Tuning a minibinder against a SixA phosphatase family protein

The target is a SixA phosphatase family protein from an unclassified Microbacterium, or possibly one domain of it.

Target sequence: MIELTIARHADAAWGSATQTDHDRPLSAKGRRDAARMATVLQEQSPHACRVICSTAVRARDTAAVYAHALGVALEEDERLYGAEPDALLAVAEGSGTDRILLVAHDPGLSSLAFALTGTVTGMPTAAILHLQWASATWAQALGRSPDSWSFDHPSR

Starting binder: MSEEERRRERRRKHYEFMRWAIRDALRRFLRFKREGAADSGFLIRMRLLLRHMRRFTRNNGLPEPEERELLRKIERILELVDEVDRRRNQ

Here is the predicted structure of the unmutated complex.
Amino acid sequence: MIELTIARHADAAWGSATQTDHDRPLSAKGRRDAARMATVLQEQSPHACRVICSTAVRARDTAAVYAHALGVALEEDERLYGAEPDALLAVAEGSGTDRILLVAHDPGLSSLAFALTGTVTGMPTAAILHLQWASATWAQALGRSPDSWSFDHPSR
Amino acid sequence: MSEEERRRERRRKHYEFMRWAIRDALRRFLRFKREGAADSGFLIRMRLLLRHMRRFTRNNGLPEPEERELLRKIERILELVDEVDRRRNQ
């Protein structure tokens, strides 16, 4: 069983004129949404072996809530900051595990979500897409449509 | 809103997103080509994702002119990917 869970970081605050995009923190809404979606994640993807996030503060802080809820160490990977579908897949394929959660950004997440499902046409902040293949390897899984998937996001 | 209006709106949004996704794929490919990247897996993954999009375009119930338009664009990008692949292997 190959399982890919991709999650967009929760809502971020607008920082000061001197704060870089990389360092924008979660908003109060984003922190609440992350906590809520951590519960959804425990119900749908309780078996993720690794949680890997973008180095951006908003992604790391979102992923920290998720990793804690799943009882898994949080890992950061620079390739996920502003990652496009290729980089997202490269991290997943190279992870050494069959079950991974990636926390990253749009528009790469929305592009990948659509390419894999043909149905999901956007990933709002804090959205989670969980994909499953009854395949032995990433190469086999990614070469065909997922056997099942679920998509969840906070109501706005 | 009526069921038919919801269906039309959903189809329109889906079509617009497909166009965006194809344009995004082309943008990513052209950047890869320009930068001369060493990532050997990029062409494999790009081809894989384009094939997924081609499959969805064929099975999406679009009016024939729109389907042909999108498929032509996807096929063109696949041809460009193949051309780069050939040149790198010569």

All structures here are computer models, and the binding outcomes are predicted from them rather than measured.

How does a binder with aspartate 24 to histidine and arginine 45 to histidine fare against the target, compared with the starting design?

Prediction: It fares far worse. Originally, Asp24 on the binder's first helix hydrogen-bonds to target Ser111, while Arg45 on its second helix forms salt bridges with target Asp86 and Glu93. The variant cannot be placed reliably. Histidine, short and mostly neutral, probably cannot replace those bridges, though either mutation could be responsible.

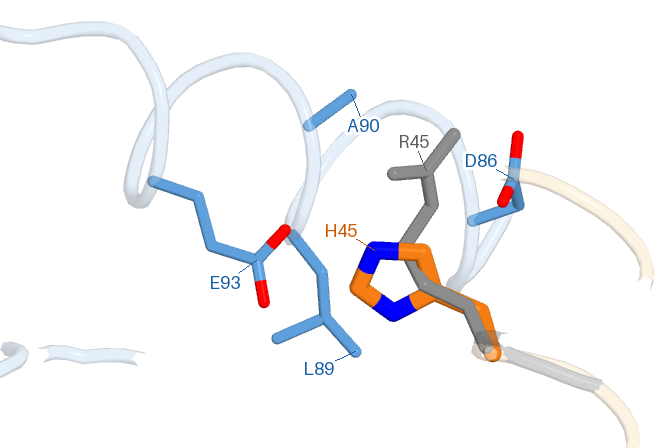
Arginine 45 to histidine is overlaid on the earlier pose near target Asp86 and Glu93, with the old side chain gray, the new one orange and target residues blue. Throughout, dashed lines are the polar contacts of just the one model drawn; a bond that most other predictions lack is treated as absent in the text.

How do phenylalanine 17 to histidine and histidine 52 to phenylalanine change binding?

Prediction: They erode it severely. Binder Phe17, on the first helix, rests against target Ser110, Phe114 and Thr121. His52, on the second, hydrogen-bonds to the backbone of target Leu142. The swap makes a greasy contact polar and removes a hydrogen-bonding group, and either might explain why no convincing complex emerges.

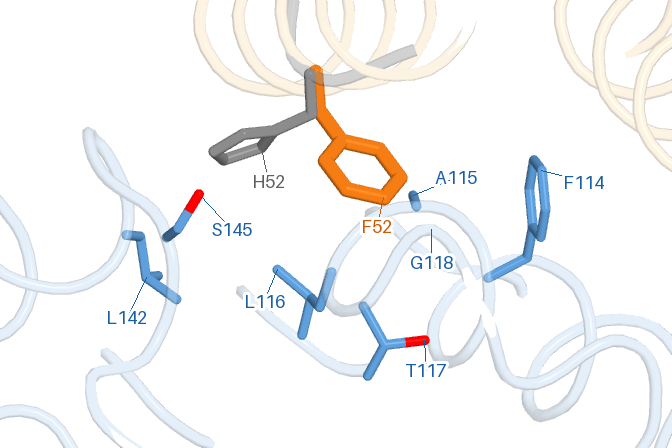
Histidine 52 to phenylalanine is overlaid on the earlier pose near target Phe114 through Gly118, Leu142 and Ser145.

In which direction, if any, does histidine 52 to lysine move binding?

Prediction: Upward, binding improves. The binder shifts, and in place of the bond to target Leu142, Lys52 hydrogen-bonds to target Ser145 and the backbone of Ala115 and Leu116. A flexible chain ending in an amine seems well suited to the carbonyl oxygens at the end of this target helix. Binder Leu48 and Leu49 gain packing, while His14 and Phe17 lose some. This variant becomes the current lead.

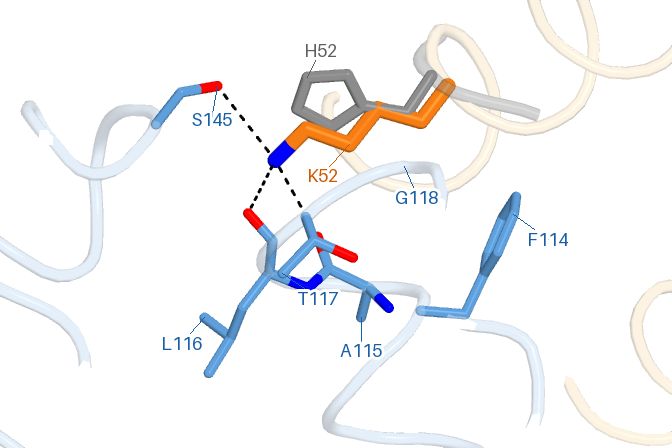
Histidine 52 to lysine is shown near target Ala115, Leu116 and Ser145, with the old binder overlaid on the new pose.

Does binding survive phenylalanine 17 to leucine and phenylalanine 56 to asparagine intact?

Prediction: No, it weakens greatly. In the current lead these two rings, one from each helix, both lie against target Phe114 and Thr121. Without them the model finds no dependable arrangement. Smaller or more polar side chains probably cover this patch poorly, but the round does not separate the mutations.

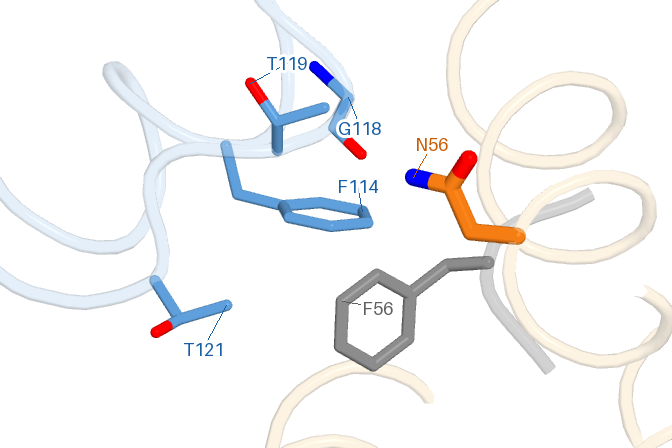
Phenylalanine 56 to asparagine is overlaid on the earlier pose near target Phe114 and Thr121.

Would the binder bind better or worse after methionine 53 to arginine?

Prediction: Much worse, apparently. Met53, on the binder's second helix, touches target Phe114, and the variant's placement is uncertain. Arginine probably brings a charge into a spot that favors a nonpolar side chain.

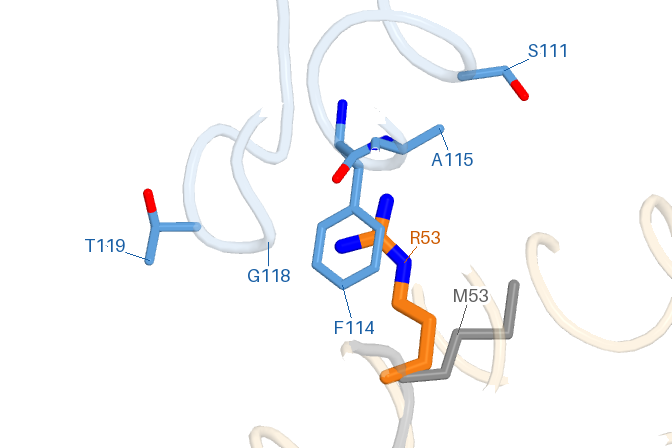
Methionine 53 to arginine is overlaid on the earlier pose near target Ser111, Phe114 and Ala115.

Do arginine 45 to leucine and leucine 48 to histidine improve the expected affinity?

Prediction: No, affinity drops steeply. In the current lead, binder Arg45 pairs with target Asp86 and touches Leu89 and Leu142, while binder Leu48, a turn along the helix, meets target Gly143 and Arg144. The variant yields no trustworthy complex. Losing the salt bridge is a plausible cause, although the more polar residue at 48 may contribute.

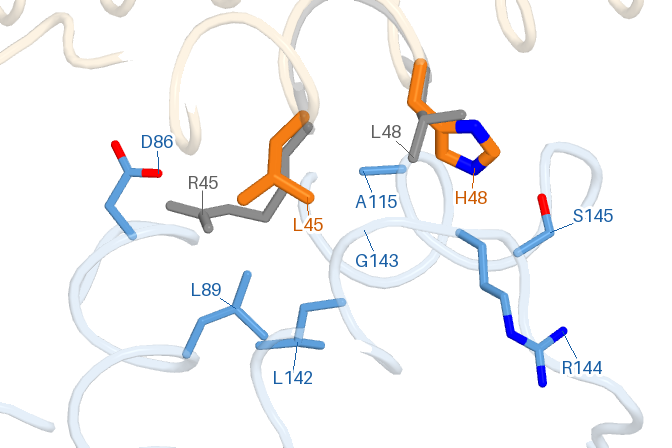
Arginine 45 to leucine and leucine 48 to histidine are overlaid on the earlier pose near target Asp86, Leu89, Gly143 and Arg144.

How does the phenylalanine 56 to glycine variant fare compared with the current lead?

Prediction: It fares far worse. The binder loses a ring that covers target Phe114 and Thr121, and it no longer settles into a clear position. Glycine also tends to destabilize helices, so both lost packing and a looser second helix may matter.

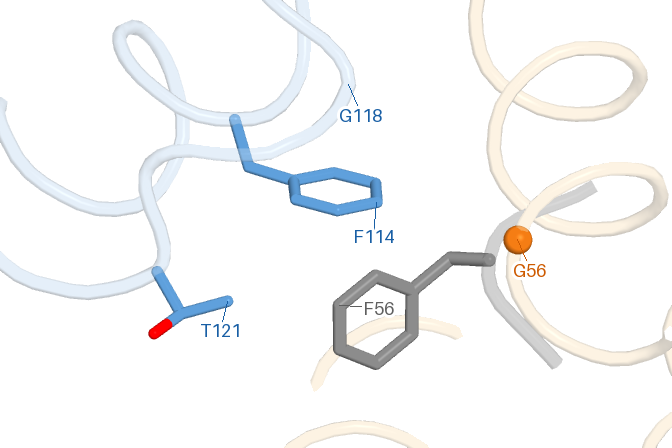
Phenylalanine 56 to glycine is overlaid on the earlier pose near target Phe114, Gly118 and Thr121.

What does phenylalanine 32 to tryptophan do to binding?

Prediction: It boosts binding. Neither ring at this first-helix position keeps a consistent hold on the target. Elsewhere, binder Lys52 gains packing against target Phe114, but the contacts do not show why tryptophan helps. Trp32 joins Lys52 in the current lead.

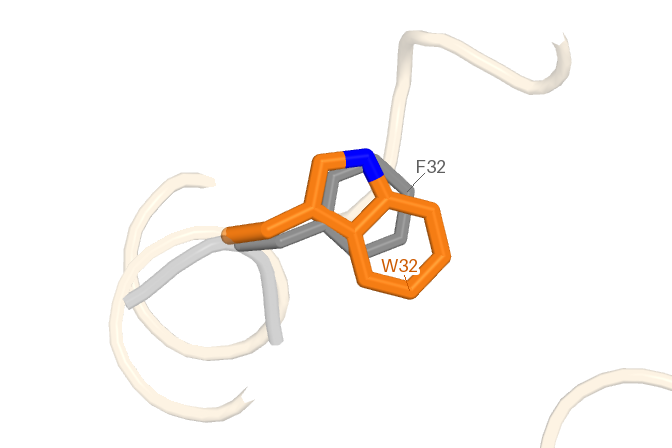
Phenylalanine 32 to tryptophan is shown with no target residue near enough to draw.

Which way, if at all, does binding move with lysine 52 to threonine?

Prediction: Downward, and a long way. Binder Lys52 lies along target Phe114, Thr117 and Gly118, and hydrogen-bonds to target Ser145 and the Ala115 backbone. The variant has no reliable fit. Threonine can also hydrogen-bond, but it is uncharged and probably too short to reach these partners.

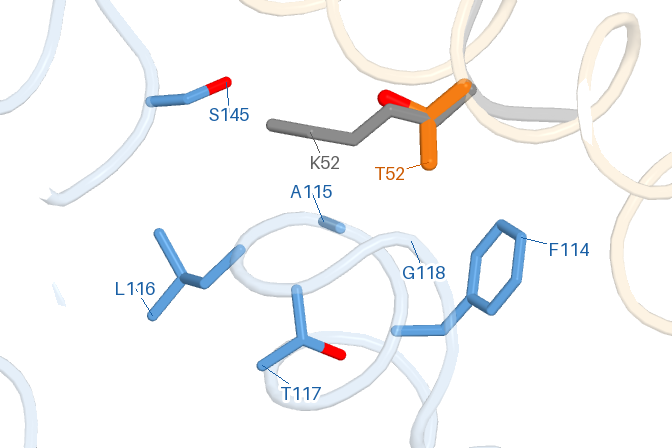
Lysine 52 to threonine is overlaid on the earlier pose near target Phe114 through Gly118 and Ser145.

Does binding come through arginine 27 to asparagine intact?

Prediction: Yes, it is about the same. Arg27, on the binder's first helix, forms a salt bridge with target Glu84, whereas asparagine makes no lasting contact. That bridge may be dispensable because binder Arg31 can pair with the same glutamate. The current lead keeps Arg27.

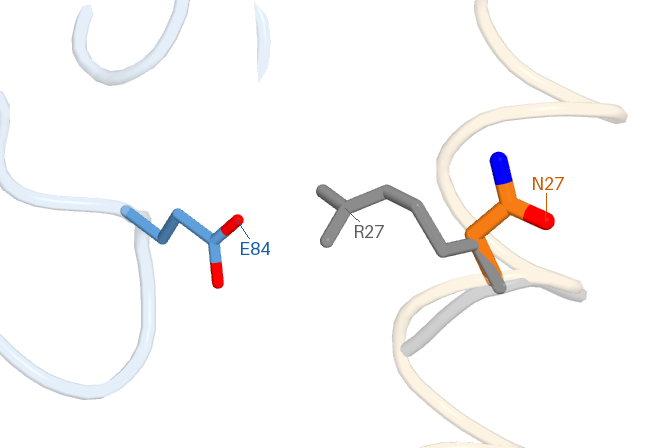
Arginine 27 to asparagine is shown beside target Glu84.

Would binding be better or worse after methionine 18 to tryptophan and methionine 53 to phenylalanine?

Prediction: Far worse. These binder methionines reach target Phe114 from different helices, and with both replaced the model cannot settle on a complex. Bulky, rigid rings may crowd a space that flexible chains fill comfortably, though neither mutation can be blamed alone.

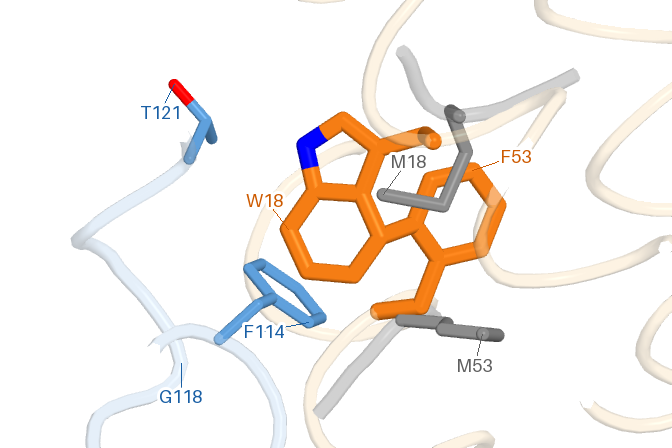
Methionine 18 to tryptophan and methionine 53 to phenylalanine are overlaid on the earlier pose near target Phe114, Gly118 and Thr121.

Does arginine 45 to histidine, on its own, improve the expected affinity?

Prediction: No, affinity drops sharply. Binder His45 touches target Leu142, but the salt bridge to target Asp86 is gone, and binder Leu48 and Lys52 lose some packing. Together with the earlier histidine and leucine variants, this suggests that the position needs a long, positively charged side chain.

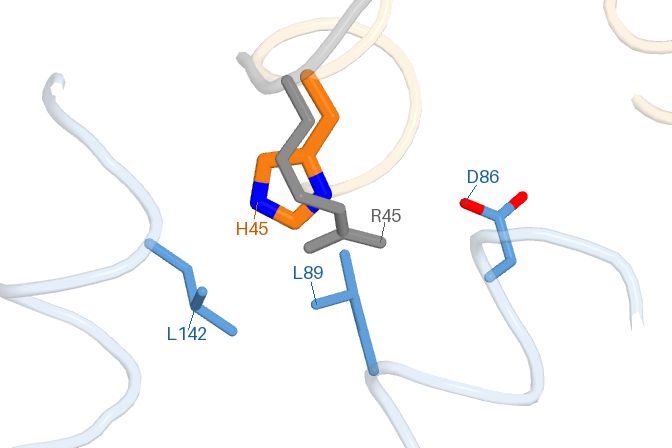
Arginine 45 to histidine is shown with target Asp86, Leu89 and Leu142.

How does the methionine 53 to threonine variant compare with the current lead?

Prediction: It fares much worse. Where binder Met53 sits against target Phe114, threonine only grazes the ring. It appears too short to fill the space, and its branched, polar side chain is also less at home in a helix.

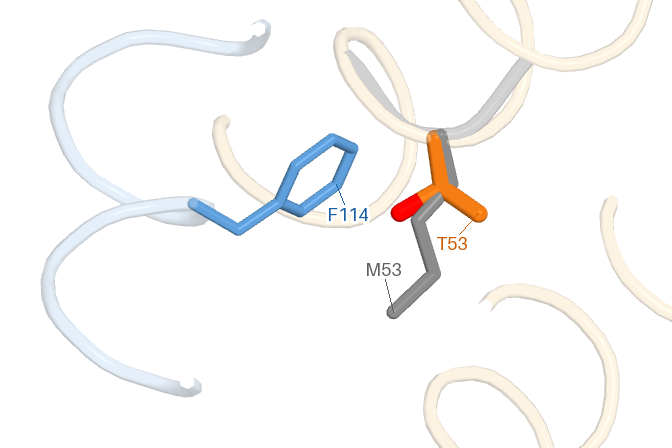
Methionine 53 to threonine is shown beside target Phe114.

How does methionine 53 to tyrosine change binding?

Prediction: It erodes binding badly. The binder gives up methionine's contact with target Phe114, and no credible arrangement takes its place. Charged, small and aromatic replacements have all done poorly here, which suggests that methionine's combination of reach, flexibility and nonpolar character is what fits.

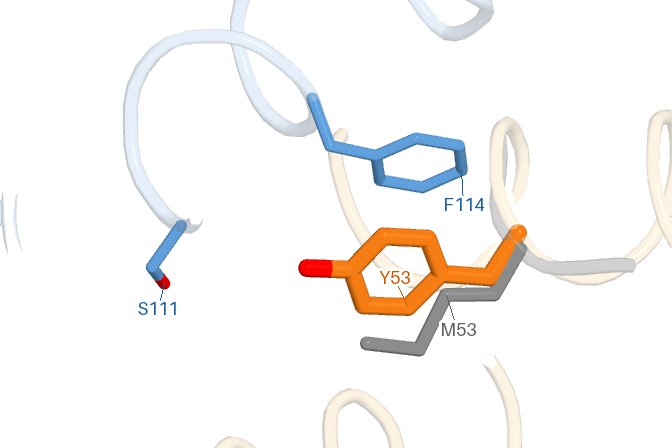
Methionine 53 to tyrosine is overlaid on the earlier pose near target Ser111 and Phe114.

In which direction, if any, do alanine 21 to leucine and phenylalanine 42 to arginine move binding?

Prediction: Upward, binding improves. On the binder's first helix, Ala21 has no persistent contact in the current lead, whereas Leu21 reaches target Ser111 and Phe114. On the second, Arg42 keeps phenylalanine's packing against target Asp86 and adds a salt bridge to it. Binder Arg28 loses its own bridge to that aspartate and gains contact with target Glu84, while binder Lys52 lets go of target Thr117. Fuller packing and better charge pairing may both help, but their shares are unknown. Both mutations are kept.

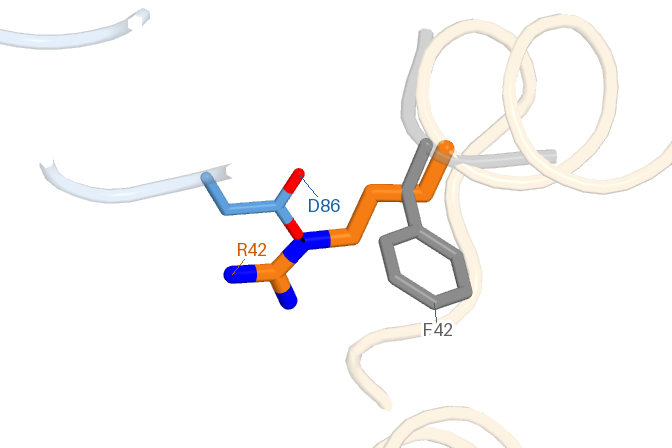
Phenylalanine 42 to arginine is shown beside target Asp86.

The best design overall carries alanine 21 to leucine, phenylalanine 32 to tryptophan, phenylalanine 42 to arginine and histidine 52 to lysine. It is predicted to bind far better than the starting design, and its interface is modelled with confidence.

Final binder: MSEEERRRERRRKHYEFMRWLIRDALRRFLRWKREGAADSGRLIRMRLLLRKMRRFTRNNGLPEPEERELLRKIERILELVDEVDRRRNQ

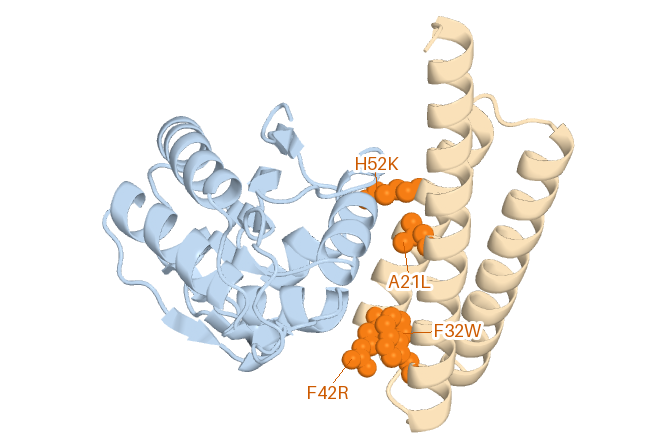
The whole final complex is shown with the target pale blue, the binder pale orange and the side chains that differ from the start as orange spheres.

The predictions favor a binder that surrounds target Phe114 with nonpolar side chains: aromatic rings at 17 and 56, flexible methionines at 18 and 53, and leucines at 21 and 49. Single mutations support this most directly at 53 and 56. Beside that cluster they favor lysine at 52, long enough to hydrogen-bond to target Ser145 and the backbone of Ala115 and Leu116.

Near target Asp86 they favor positive charge, with arginine at binder position 45 and possibly at 42. Tryptophan is preferred at 32 and touches that aspartate in the final model, though its benefit appears before that contact does. Binder Trp20 and Asp24 meet target Ser111, and binder Leu48 meets target Gly143 and Arg144, but their individual worth is untested. The bridge from binder Arg27 to target Glu84 looks optional.

The predictions argue against shortening and neutralizing binder residues 45 or 52, removing the ring at 56, or putting a charged, small polar or aromatic side chain at 53.